# A minibinder against a STAS domain-containing protein from Actinoplanes

Target sequence: MQHHQEELTISAEETGLREVLVRISGELDIRTSSALLGALGTMLADDDVLLLRLDLSDVRFCDHAGLRALHALGEAAGPDRVRIVAAHSSVDTILRLCRIPAFLGHTPPNGDLPGPFGRPRAGVAERSREGT

Starting binder, 86 residues: SDYTALRYIFGGLLYKYEENLEEYERTGDIELPRADLLDTLEIVRSDPQFREVVDKYRPEIEAVIDKGLEEGDLEAAAQEVLERVQ

Modelled complex:
Amino acid sequence: MQHHQEELTISAEETGLREVLVRISGELDIRTSSALLGALGTMLADDDVLLLRLDLSDVRFCDHAGLRALHALGEAAGPDRVRIVAAHSSVDTILRLCRIPAFLGHTPPNGDLPGPFGRPRAGVAERSREGT
Amino acid sequence: SDYTALRYIFGGLLYKYEENLEEYERTGDIELPRADLLDTLEIVRSDPQFREVVDKYRPEIEAVIDKGLEEGDLEAAAQEVLERVQ
Repeated sequence: MQHHQEELTISAEETGLREVLVRISGELDIRTSSALLGALGTMLADDDVLLLRLDLSDVRFCDHAGLRALHALGEAAGPDRVRIVAAHSSVDTILRLCRIPAFLGHTPPNGDLPGPFGRPRAGVAERSREGT
Repeated sequence: SDYTALRYIFGGLLYKYEENLEEYERTGDIELPRADLLDTLEIVRSDPQFREVVDKYRPEIEAVIDKGLEEGDLEAAAQEVLERVQ
């Protein structure tokens, strides 16, 4: 009945000089992305915070909107300021379906990724022609 | 649940569409994004975790693709199906 009641919980803990560990639980999607962006953006606006380490091990669902929000945070913060240090299988699932091999320092376990299943990158190669 | 699986499935489709959006807008060919999304759906179906839900909801998923491309809002079309399954 109430499977939408626990949408997102964010807690933060200083874990070292200029480092913050952020524990995120719940769901990362279009409904929760604003809260995620607001909370993490506020933390990143503090120039004394050089690294935001994201513990996503309790994120029970994540979709492309969740990934997009995290990507935007990483882009806005600049290089090496946002890093995923742990991820629930739900995060790995969406990364796999989107064919993203690495994301904010996280490399999902190599599941049923198809070497022989993979079409050659002919489509990409055909679109990504080198210049003369 | 089927709802959760569909959220993932539409997530994969939306990501693929957005990844190539500049090319789709440049070519203007609606058949290209449709073919790409159907190919992506078959990739998602190849995952044992999603196969049964893809087969069960294929008509709804293909309708999302067609409506989303016709109306220019794939995410809105997906949300309509998700609300009905929820």

The site on the target combines helices and loops. A largely nonpolar surface runs from F61 across T93, I94 and L97 to C98 and I100, with H64 alongside. Around it lie the acidic loop residues E27 and D29 and the arginines R68, R96 and R99. The starting binder meets this site with helix 1, helix 2 and the loop that follows it, and a glutamate on helix 4.

All structures and binding outcomes described here are computed, and none comes from an experiment. Each variant is made from the best design so far, called the template, and is compared with it.

## Helix 1 and the surface around target C98

In the model, Y15→F with Q86→G leaves the binder about as sticky toward the target as before. Y15, on binder helix 1, rests against target C98 and I100. Phenylalanine keeps these contacts and also meets target H64, suggesting that the hydroxyl is dispensable. At the binder's C terminus, Q86 has no lasting partner, and glycine only grazes target M1 and H3. Neither mutation is kept.

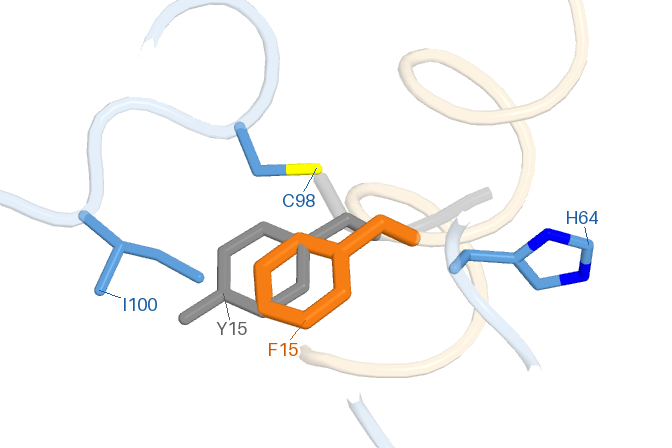
Y15→F is shown beside target H64, C98 and I100, with the old side chain in gray, the new one in orange and target residues in blue. Only one of the repeated predictions is pictured each time, with dashes for its possible hydrogen bonds; the text goes by what most predictions agree on, which may be fewer bonds.

The K16→A variant is predicted to be a stronger binder than the template. Neither side chain at this helix 1 position makes steady contact with the target, so direct contacts do not explain the gain. The pose shifts, however, and binder E18 now lies against target R68 in addition to forming a salt bridge with it. Alanine favors helices and may act indirectly on how this one sits. The variant becomes the template.

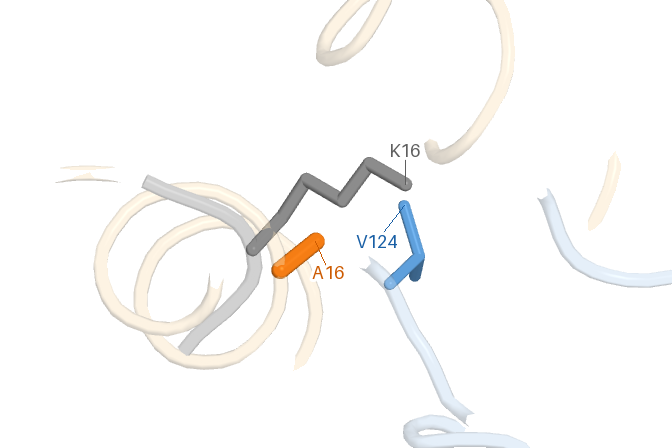
K16→A is shown with target V124.

The computed reading on Y15→P with F50→M is a large loss in affinity. Binder Y15, which in this template touches target H64, C98 and I100, loses I100 as proline. F50, in the binder loop after helix 2, covers target T93 and L97, while methionine keeps only L97. The pose moves, costing binder E18 its packing against target R68 and binder Q49 its hydrogen bond to target R96. Proline may also distort helix 1, but the effects of the two mutations cannot be separated.

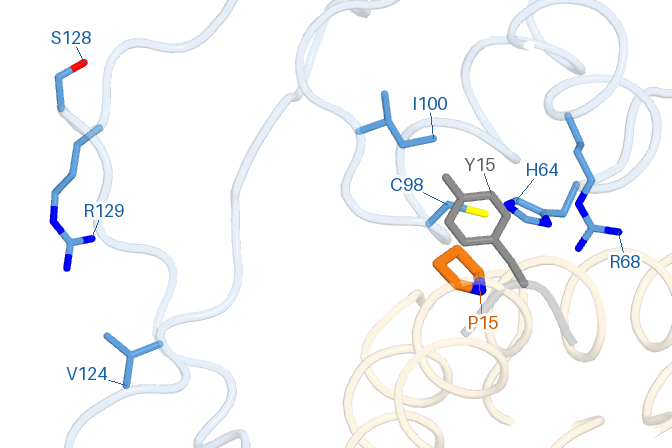
Y15→P is shown with target residues including H64, R68, C98 and I100.

With the template as the baseline, Y15→T with E18→D sharply lowers predicted affinity. The variant cannot be placed reliably on the target, so its contacts are unknown. Threonine lacks the ring that spans target H64, C98 and I100, and aspartate has less reach than glutamate toward target R68. Either shortening could contribute.

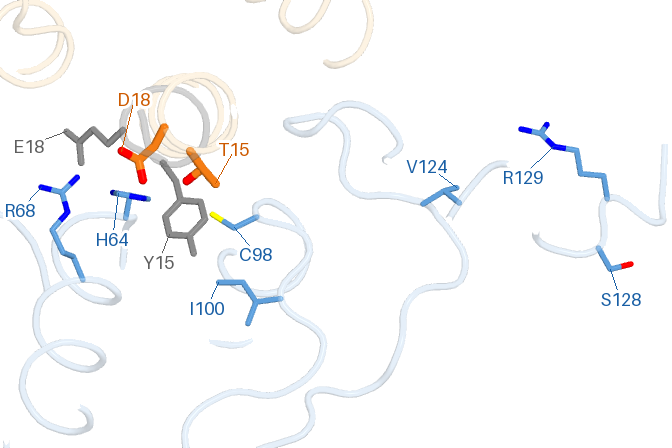
Y15→T and E18→D are shown with target residues including H64, R68, C98 and I100.

In the model, G11→F renders the binder far less sticky toward the target. G11, on binder helix 1, lightly brushes target H64, I94 and C98, and no dependable pose emerges with phenylalanine. The likely cause is crowding: where a helix passes close to its partner, glycine can be useful precisely because it takes up so little room.

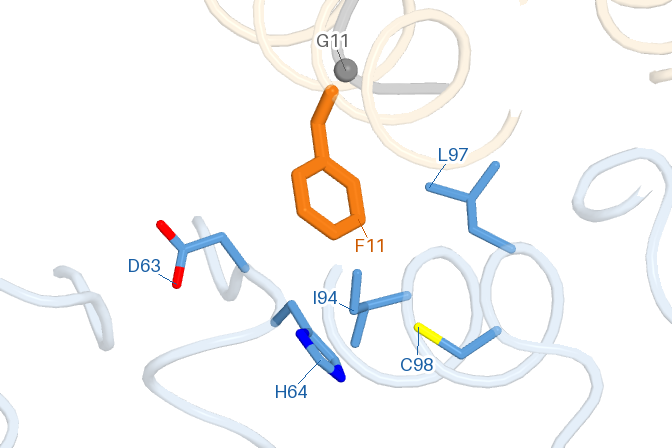
G11→F is shown with target D63, H64, I94, L97 and C98.

## The target helix bearing T93, R96 and L97

The variant carrying E19→R and F50→Y is predicted to be a much weaker binder than the template. Binder E19, on helix 1, has no regular contact, whereas binder F50 sits against target T93 and L97. The new pose is too uncertain to interpret. An added hydroxyl may fit poorly at position 50, or the charge reversal at 19 may be unwelcome near an arginine-rich site.

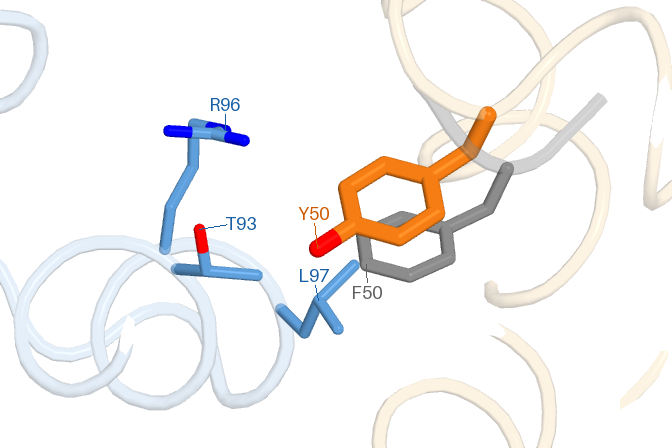
F50→Y is shown with target T93, R96 and L97.

For Y8→L, the calculation points to a large loss in affinity. In the starting complex, Y8 extends from binder helix 1 across target F61, S90, T93, I94 and L97, and hydrogen-bonds to the S90 backbone. The leucine variant yields no trustworthy placement. Nonpolar character alone seems insufficient here, perhaps because leucine has neither the broad ring nor the hydroxyl.

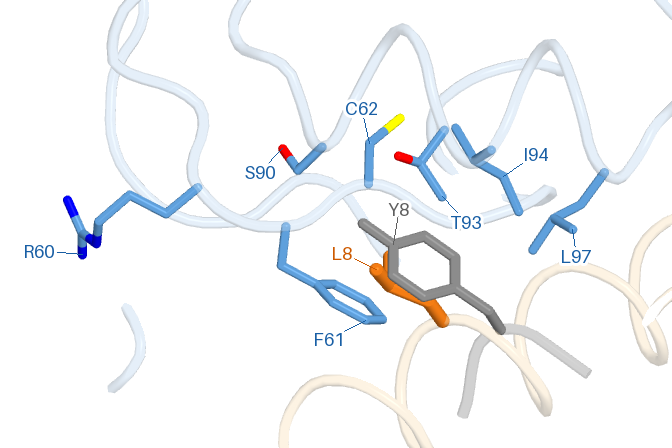
Y8→L is shown with target residues including F61, S90, T93, I94 and L97.

Relative to the template, D47→E lowers predicted affinity. Binder D47, in the loop after helix 2, forms a salt bridge with target R96. Glutamate preserves the bridge and adds packing against that arginine, but the pose shifts. Binder Q49 loses its hydrogen bond to target R96, and binder E18 its packing against target R68. The extra methylene appears to keep the charge pair at the expense of the surrounding geometry. The template still carries only K16→A.

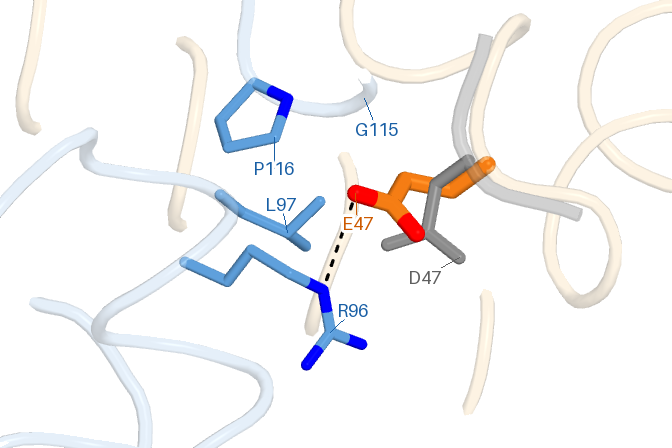
D47→E is shown with target R96, L97, G115 and P116.

## Helices 1 and 2 along the edges of the site

In the model, E18→Y with I43→L makes the binder stickier toward the target. On binder helix 1, Y18 gives up the salt bridge to target R68 and lies against both H64 and R68, side chains whose flat groups suit an aromatic ring. On helix 2, I43 rests on target R99, while leucine only skims R99, F117 and R119. The pose shifts, and binder V44 leaves target L97. The new ring offers a plausible explanation, but neither mutation is tested alone. Both enter the template.

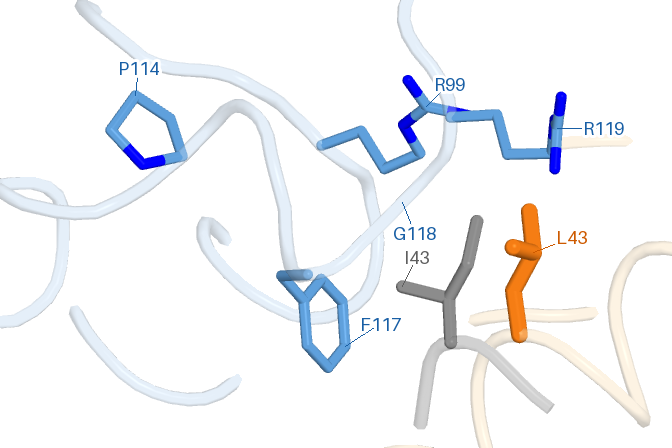
I43→L is shown with target residues including R99, F117 and R119.

The variant with R7→I and L43→Q is expected to bind far more weakly than the template. R7, on binder helix 1, forms salt bridges with target E27 and D29 and leans on F61, despite the like charge of target R31 nearby. Isoleucine cannot pair with these acids, and glutamine puts a polar group in place of the lightly engaged binder L43. With no reliable pose, the share of each mutation is unclear.

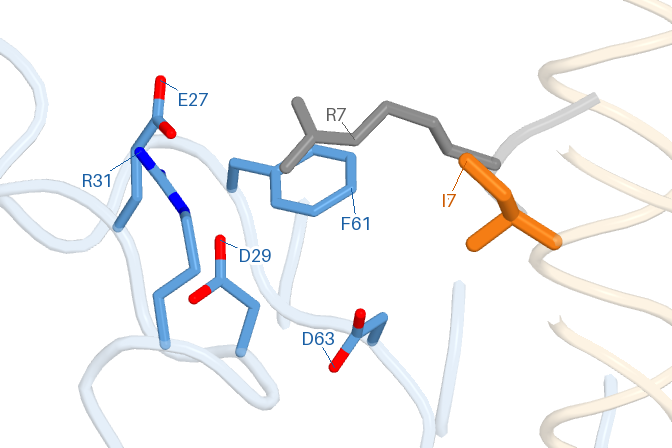
R7→I is shown with target E27, D29, R31, F61 and D63.

The computed reading on L43→Y is a gain in affinity. Where leucine makes only glancing contact, tyrosine settles against target L97, R99 and P116 and hydrogen-bonds to the backbone of R96. Binder V44 also regains target L97. The long ring with its polar tip seems to close the gap between helix 2 and the target. Y43 joins A16 and Y18 in the template.

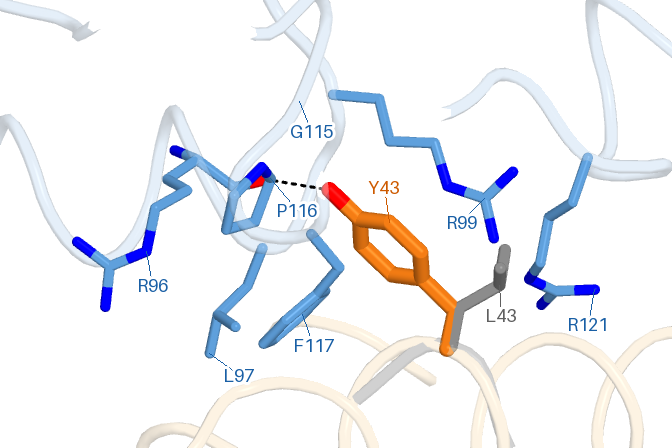
L43→Y is shown with target residues including R96, L97, R99 and P116.

With the template as the baseline, Y15→V with T40→S greatly lowers modelled affinity. Valine retains target H64 and C98 but does not reach I100. On binder helix 2, T40 grazes target R99, and serine is similarly marginal against R99 and R121. Contact with target I100 is also lost with proline at position 15 and kept with phenylalanine, which suggests that aromatic reach matters, although each of these variants carries a second mutation.

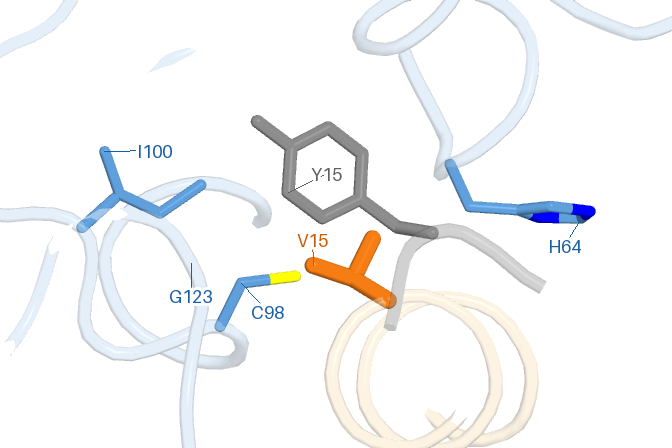
Y15→V is shown with target H64, C98, I100 and G123.

## The target's acidic loop and the R99 flank

In the model, R7→L leaves the binder much less sticky toward the target. Leucine still touches target F61, but the salt bridges to E27 and D29 disappear and the pose moves. Because this mutation stands alone, it is good evidence that binder position 7 depends on charge pairing beyond its nonpolar contact.

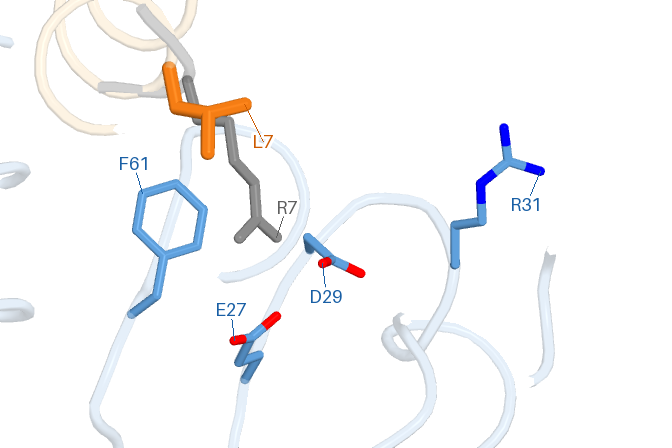
R7→L is shown with target E27, D29, R31 and F61.

The D36→G variant is predicted to bind about as well as the template. Neither residue at this position on binder helix 2 holds a contact with the target. Binder T40 gains a hydrogen bond to target R99 while binder Y43 loses target P116, changes that may offset each other. The mutation is not carried forward.

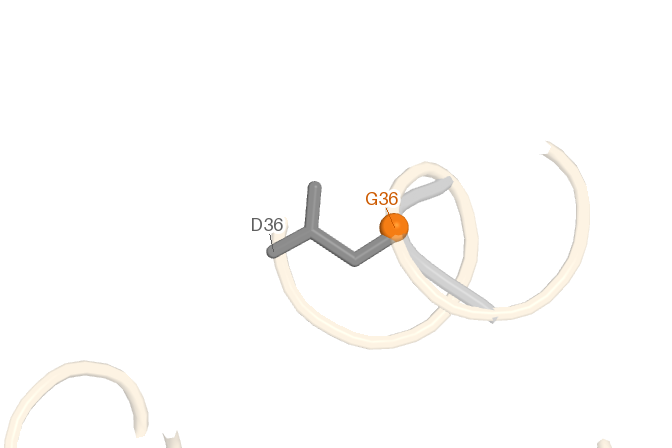
D36→G is shown with the old binder laid onto the new pose, with no target residue near enough to draw.

For R7→Y with D36→T, the calculation indicates a large loss in affinity. No credible pose is available for comparing contacts. Since binder position 36 tolerates glycine, suspicion falls on position 7, where tyrosine offers no positive charge to target E27 and D29. An effect of the threonine is not excluded.

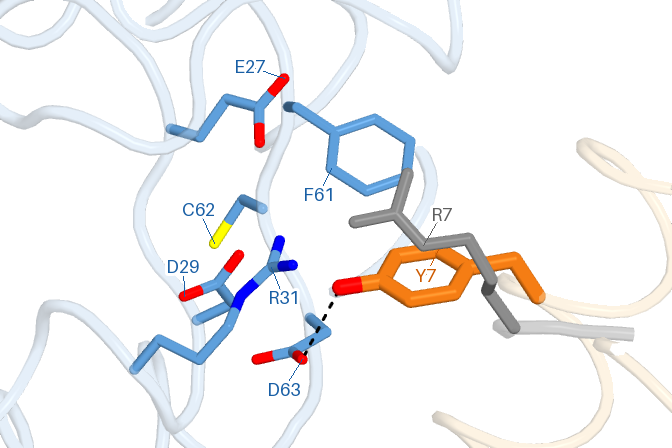
R7→Y is shown with target residues including E27, D29, R31 and F61.

Against the template, L14→E with Y43→I steeply lowers predicted affinity. L14, on binder helix 1, lies against target H64, and glutamate loses that contact. Isoleucine at 43 keeps neither the hydrogen bond to the target R96 backbone nor the packing with L97, R99 and P116. As the pose shifts, binder E75 on helix 4 also loses a hydrogen bond to target H64. The penalty probably reflects loosening in both regions.

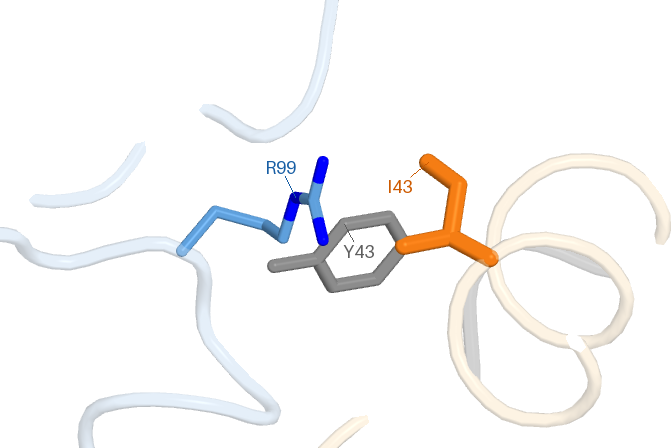
Y43→I is shown near target R99, with the old binder laid onto the new pose.

In the model, R7→S with Q49→E renders the binder far less sticky toward the target. Serine touches target F61 and D63 but forfeits the salt bridges to E27 and D29. In the binder loop, E49 replaces a hydrogen bond to target R96 with a salt bridge. The pose shifts, with binder T40 gaining a hydrogen bond to target R99 and binder Y43 leaving target P116. The new charge pair apparently cannot make up for those lost, and the template stands.

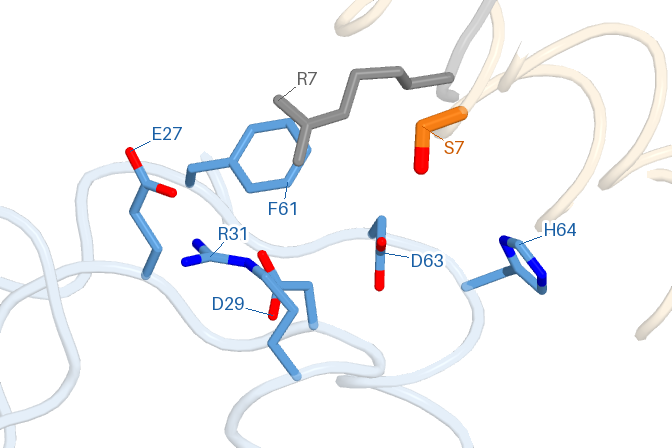
R7→S is shown with target residues including E27, D29, F61 and D63.

## The whole interface

The best design carries K16→A, E18→Y and I43→Y, the last by way of leucine. It is predicted to bind far better than the starting design, and its interface is modelled with confidence.

Final binder: SDYTALRYIFGGLLYAYYENLEEYERTGDIELPRADLLDTLEYVRSDPQFREVVDKYRPEIEAVIDKGLEEGDLEAAAQEVLERVQ

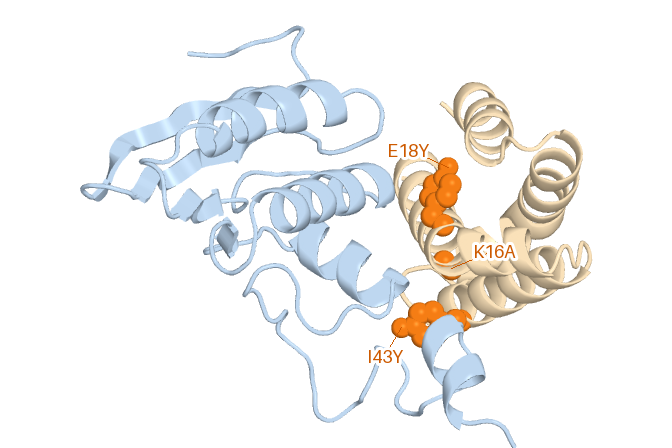
The final complex is shown with the target in pale blue, the binder in pale orange and the side chains that differ from the start as orange spheres.

On binder helix 1, the predictions favor arginine at 7 to pair with target E27 and D29, and tyrosine at 8 to cover the surface around target F61 and I94. They favor an aromatic ring at 15, either tyrosine or phenylalanine, that reaches target I100. Binder L14 and Y18 lie against target H64, with Y18 also meeting R68, though neither position is varied alone. Alanine is preferred to lysine at 16, despite making no steady contact.

On helix 2, they favor tyrosine at 43, which combines packing with a hydrogen bond to the target backbone. Binder V44 and F50 supply nonpolar cover for target L97, while binder D47 and Q49 hold target R96, with aspartate preferred to the longer glutamate at 47.

The predictions argue against removing the positive charge at 7, replacing the rings at 8 or 15 with smaller side chains, and putting a bulky residue in place of G11. On the less direct evidence of paired mutations, they also discourage an acid at 14 and methionine or tyrosine at 50.